# Mutational analysis of a nanobody against an acyl-CoA-binding protein

The target is the acyl-CoA-binding protein of Eimeriidae, a member of a family of small helical proteins that carry long-chain acyl-CoA esters. The binder is a nanobody (VHH). All structures and outcomes described here are computed; none has been measured, and whether any of these designs binds is unknown. Numbering runs sequentially along each chain.

Target sequence: MLSEFEKAVEFVRKPVDGHSPSTAQKLRFYGLYKQATVGDNETPEPSFYQLEAKQKWKAWADFKGMDKEAAQQEYIKELDKSTPNWREHTQ

Starting design: QVQLQESGGGLVQPGGSLRLSCAASGSPIGSYRNGWYRQPPGKQREWVATIAESGKILYADSVKGRFAISRDNAKNTVYLQMNDLKPEDTAVYYCNANRNDVKSWGQGTQVTVSS

The starting nanobody is modelled against the target's 61–70 stretch and the helix that follows. In CDR1, R33 forms a salt bridge with target D40 and reaches the backbone of target G65. Framework residues Y37, R45 and W47 meet target D67, E69 and the helical surface around A70, Q73 and E74. In CDR2, K56 hydrogen-bonds to the backbone of target A61 and D62, while L58 rests against F63 and M66. In CDR3, D101 pairs with target K68, and K103 with target D67 and E69. Each mutant below is compared with the parent, the best design reached so far.

## 1. R33M

The first mutation replaces the CDR1 arginine with methionine. The mutant is strongly disfavored by the calculation, and the parent is retained. In the parent, R33 bridges to target D40 and contacts G65; the model of M33 is too uncertain for its contacts to be read. A likely reason is that methionine has no charge to offer D40.

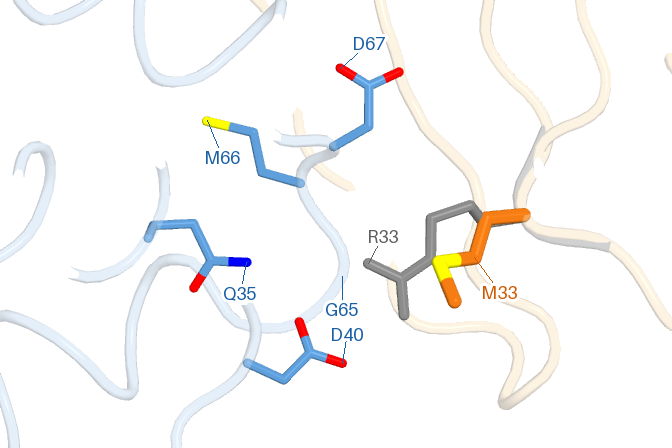
Close-up of R33M laid onto the parent's pose, with the old side chain gray, the new one orange and target residues Q35, D40, G65, M66 and D67 blue. In every panel, a dashed line is a polar contact in that particular model; only those that persist from model to model count as bonds in the text.

## 2. A52Y, N96R, N98K and D101Y

This mutant changes one CDR2 residue and three in CDR3. It is predicted to bind far more weakly, so the starting design remains the parent. There, A52 lies at the edge of target G65, N96 and N98 make only slight contact with target D67, and D101 pairs with K68. No reliable placement emerges for the four new side chains. The loss of D101's negative charge may contribute, but the mutations arrive together and cannot be ranked.

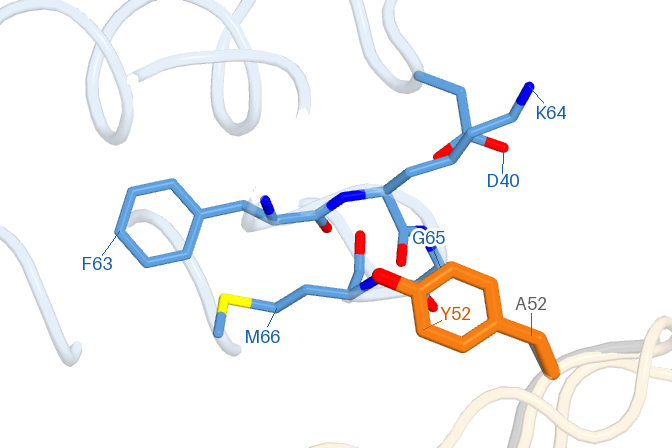
Close-up of A52Y laid onto the parent's pose, with target residues D40, F63, K64, G65 and M66.

## 3. T50V

Here a CDR2 threonine becomes valine. The score leaves the mutant level with the parent, which stays in place. T50 has only marginal contact with target G65, and V50 adds an equally marginal one with D67. Elsewhere, Y37 gains a hydrogen bond to the backbone of target A70, while K56 loses its bond to the backbone of A61. The similar size of the two side chains probably explains the small effect.

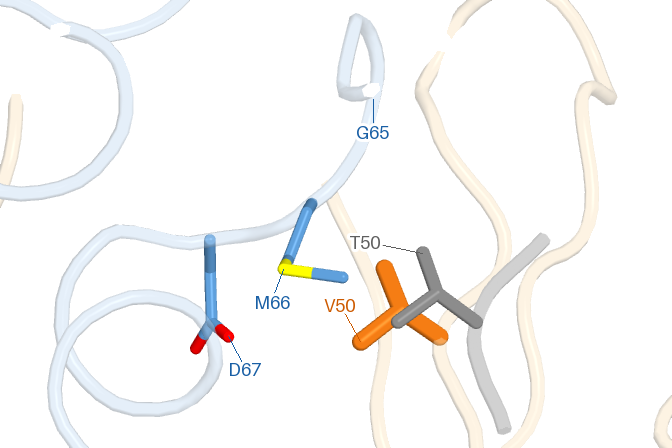
Close-up of T50V, with target residues G65, M66 and D67.

## 4. D101Y

The CDR3 aspartate is now replaced by tyrosine on its own. The mutation is predicted to destabilize the complex severely, and it is not kept. D101 forms a salt bridge with target K68, whereas Y101 settles into no lasting contact with the target; Y37 also loses its packing against target E69. The natural inference is that an uncharged ring cannot replace an acid facing a lysine.

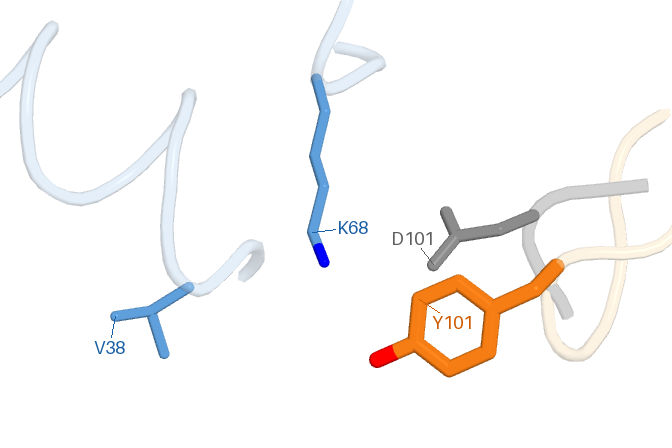
Close-up of D101Y, with target residues V38 and K68.

## 5. K103R

This CDR3 mutation exchanges one basic residue for another. The mutant is superior by the score and becomes the new parent. K103 already bridges to target D67 and E69; R103 keeps both salt bridges and also packs against E69. The larger head group of arginine may account for the added contact while preserving the charge.

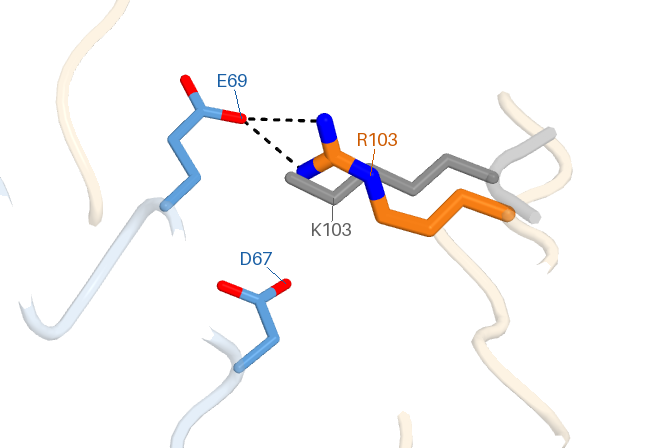
Close-up of K103R, with target residues D67 and E69.

## 6. L58F

In CDR2, leucine gives way to phenylalanine, on the background carrying R103. The calculation favors this mutant, which replaces its parent. L58 touches target F63 and M66, while F58 packs across F63, K64, G65 and M66. A52 now packs on target G65 and N98 bonds to D67, although R103 gives up its salt bridge with D67. The broader aromatic side chain plausibly covers more of this partly hydrophobic patch.

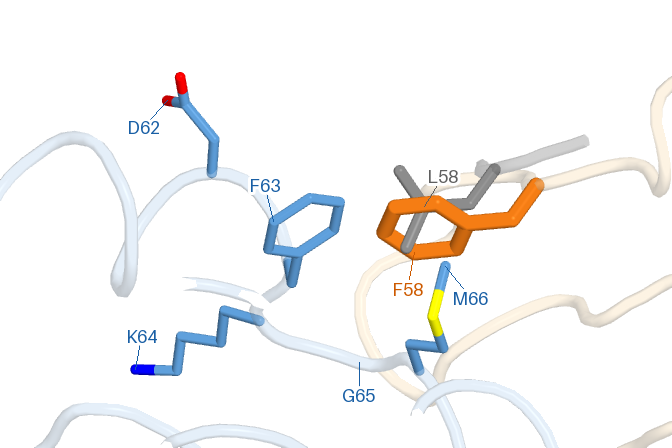
Close-up of L58F, with target residues D62, F63, K64, G65 and M66.

## 7. T50V

The CDR2 valine is tried again, now beside F58 and R103. Once more the outcome is essentially unchanged, and T50 stays in the parent. V50 packs against target D67, where T50 only grazes G65, and W47 gains contacts with Q73 and E74. These additions bring no visible benefit, and the contacts do not say why.

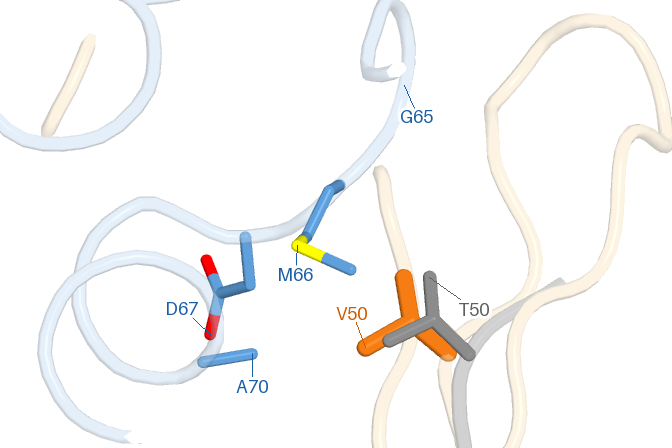
Close-up of T50V, with target residues G65, M66, D67 and A70.

## 8. T50Y, A52Q, F58I and D101E

Three CDR2 mutations are combined with one in CDR3. By the score this mutant is far inferior, and the parent stands. The parent's F58 spans target F63 to M66, A52 packs on G65, and D101 holds K68; none of the four replacements is placed with confidence. Glutamate keeps the negative charge at position 101, so charge alone does not rescue the set. Which mutation does the damage remains unresolved.

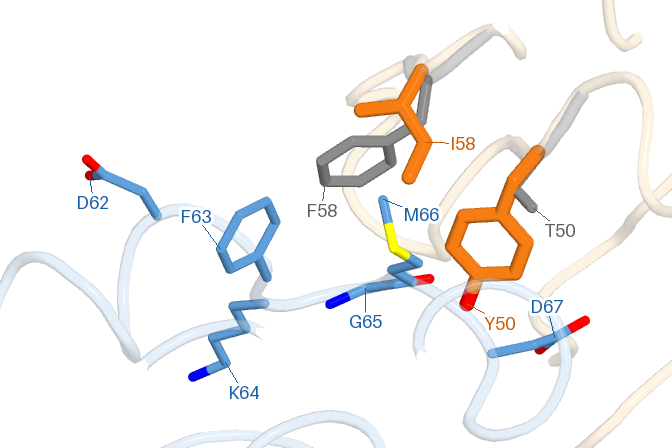
Close-up of F58I and T50Y laid onto the parent's pose, with target residues D62, F63, K64, G65, M66 and D67.

## 9. K56R

A CDR2 lysine becomes arginine. The mutant is neither favored nor disfavored to any meaningful degree, and K56 is retained. In this parent, K56 hydrogen-bonds to the backbone of target D62; R56 reaches the backbone of A61, D62 and K64. The extra bonds do not translate into a better prediction, and the contacts offer no explanation.

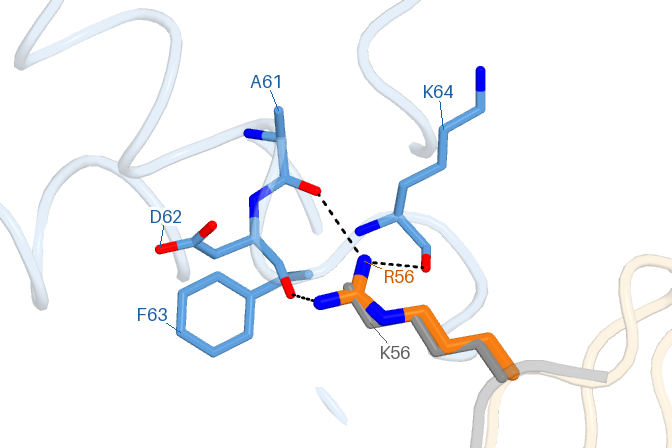
Close-up of K56R, with target residues A61, D62, F63 and K64.

## 10. R33K, F58Y, N96D and D101P

This mutant alters all three CDRs at once. It is predicted to destabilize the complex by a large margin and is set aside. The changes touch R33 at target D40 and G65, F58 on the F63–M66 patch, N96 beside D67, and D101 at K68. The new side chains have no trustworthy positions. Proline removes the charge that faces K68, a plausible contributor, but the separate effects cannot be disentangled.

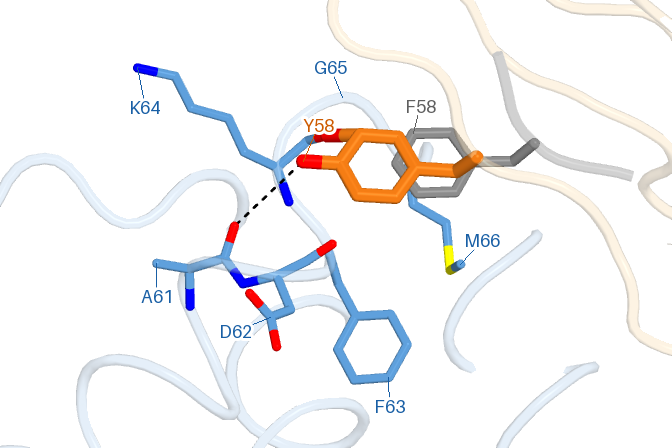
Close-up of F58Y, with target residues A61, D62, F63, K64, G65 and M66.

## 11. N96F

Phenylalanine replaces a CDR3 asparagine. The calculation places the mutant on a par with the parent, which is kept. Both N96 and F96 make only light contact with target D67. Around them, R103 regains its salt bridge with D67 and Y37 bonds to the backbone of A70, but R33 loses its bond to the backbone of G65 and A52 its packing there. These gains and losses may roughly cancel.

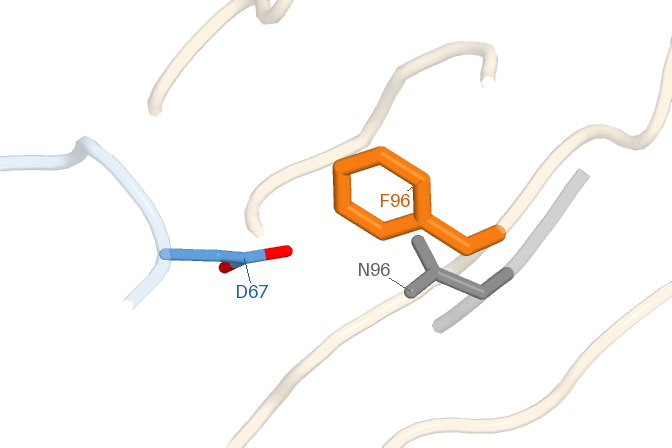
Close-up of N96F, with target residue D67.

## 12. T50V, K56R, N96F and R103K

Three mutations already seen singly are joined by a return to lysine at position 103. The combination is predicted to bind more tightly than its parent, and all four changes are carried forward, alongside F58. V50 and F96 both pack on target D67, R56 bonds to the backbone of D62 and K64, and K103 bridges D67 and E69, where R103 held only E69. R33 also gains a bond to the backbone of M66, while N98 loses its bond to D67. The first three mutations are neutral alone on this parent, and R103K is not isolated here, so the credit belongs to the set.

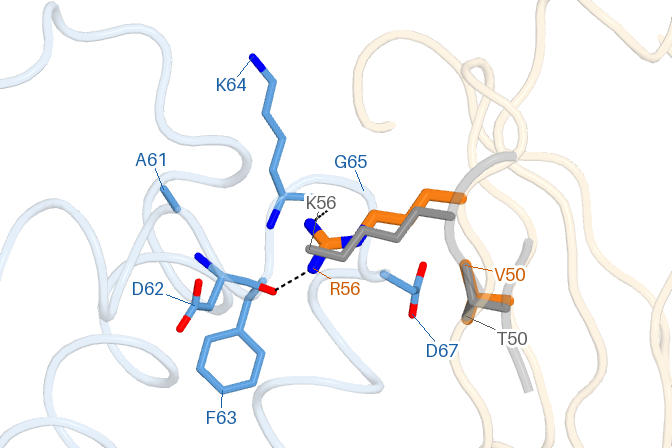
Close-up of K56R and T50V, with target residues A61, D62, F63, K64, G65 and D67.

## 13. R33S, R56I, F96E and N98R

One CDR1, one CDR2 and two CDR3 residues change together. The mutant is heavily disfavored by the calculation, leaving the parent in place. The parent's R33 bridges target D40, R56 bonds to the backbone of D62 and K64, and F96 packs on D67. All four replacements lack a dependable pose. Serine and isoleucine remove two positive charges, and glutamate puts a negative one near D67; any of these could hurt, but none is singled out.

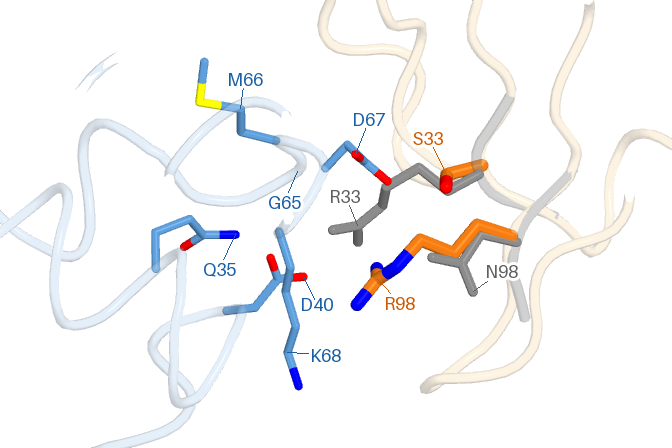
Close-up of R33S and N98R laid onto the parent's pose, with target residues Q35, D40, G65, M66, D67 and K68.

## 14. F58L

This mutation restores the original CDR2 leucine in the current parent. It makes the design inferior by the score, and F58 is kept. F58 packs on target F63, K64, G65 and M66; L58 retains only G65 and M66. R56 gains a bond to the backbone of A61, but A52 no longer packs on G65, nor V50 on D67. The smaller, non-aromatic side chain probably covers the patch less well, in line with the earlier L58F result.

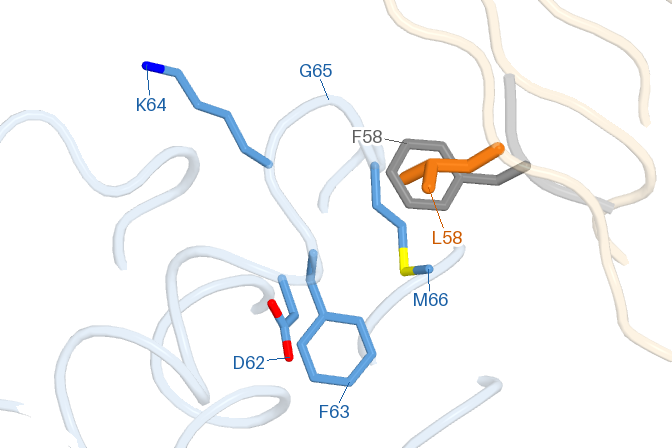
Close-up of F58L, with target residues D62, F63, K64, G65 and M66.

## 15. R33W

The CDR1 arginine is replaced by tryptophan. The mutant is predicted to bind much more weakly, and the parent persists. R33 combines a salt bridge to target D40 with bonds to the backbone of G65 and M66, whereas W33 cannot be placed reliably. Tryptophan is large but uncharged, so bulk does not seem to compensate for the missing positive charge.

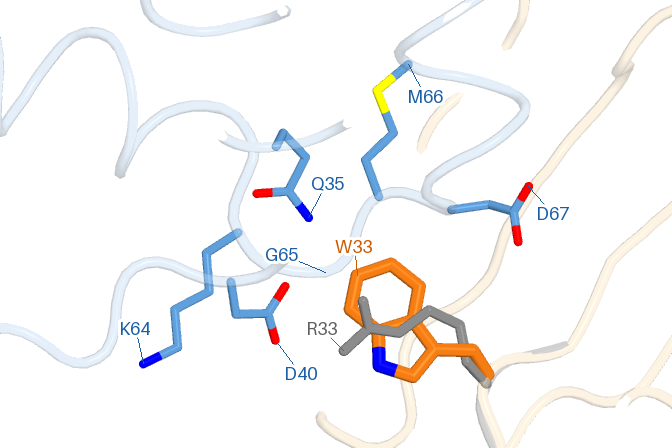
Close-up of R33W laid onto the parent's pose, with target residues Q35, D40, K64, G65, M66 and D67.

## 16. R33K, R56K, F58N and D101N

The last mutant again spans all three CDRs. It is far inferior by the score and is not adopted. K33 keeps the salt bridge with target D40 but loses the bonds to the backbone of G65 and M66. K56 still reaches the backbone of D62, though no longer that of K64. N58 bonds to the backbone of D62 and K64 but packs only on M66, and N101 merely brushes K68. Losing the charge at position 101 is a likely factor, yet the four effects remain entangled.

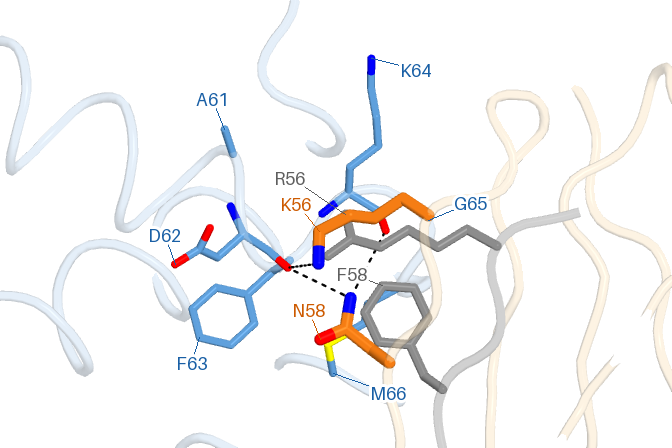
Close-up of F58N and R56K, with target residues A61, D62, F63, K64, G65 and M66.

## The best design

The mutant from section 12 remains the best overall and is ranked far above the starting design. It differs from that design by T50V, K56R, L58F and N96F; position 103 is lysine again.

Final design: QVQLQESGGGLVQPGGSLRLSCAASGSPIGSYRNGWYRQPPGKQREWVAVIAESGRIFYADSVKGRFAISRDNAKNTVYLQMNDLKPEDTAVYYCFANRNDVKSWGQGTQVTVSS

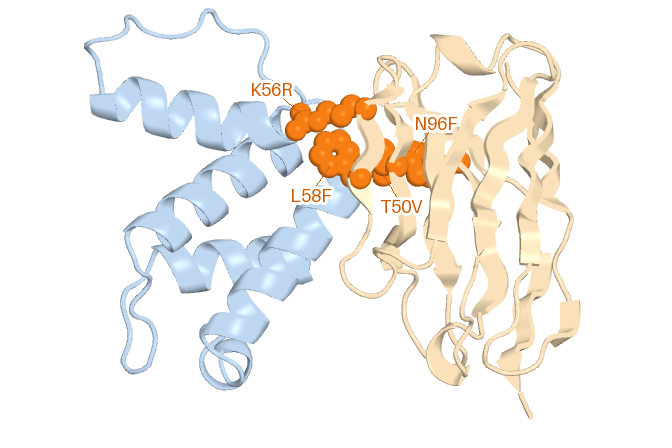
The whole final complex, with the target pale blue, the binder pale orange and the side chains that differ from the start shown as orange spheres.

## What this target wants from a binder

The predictions favor a binder that matches the target's charges around a hydrophobic contact. Position 33 calls for arginine, facing target D40 and the backbone of G65 and M66: the uncharged methionine and tryptophan each fail alone, while lysine fails only in company. Position 101 calls for an acid opposite target K68. Aspartate serves, tyrosine alone is badly disfavored, and glutamate is untested by itself.

Position 58 favors phenylalanine over leucine against target F63, K64, G65 and M66, as tests in both directions show; tyrosine, isoleucine and asparagine appear only in failed combinations. Position 103 needs a long basic side chain near target D67 and E69. Arginine is better than lysine in the starting design, but lysine belongs to the best combination, so the preference depends on context.

Valine at 50, arginine at 56 and phenylalanine at 96 are tolerated singly and seem useful only together, with lysine at 103. Framework residues Y37, R45 and W47 contact the target throughout the best design but are never varied, so their importance is inferred from contacts alone. The main things to avoid are losing the charge at 33 or 101 and shrinking the aromatic side chain at 58. Acids at 96, beside target D67, are also suspect, though they are tried only alongside other changes.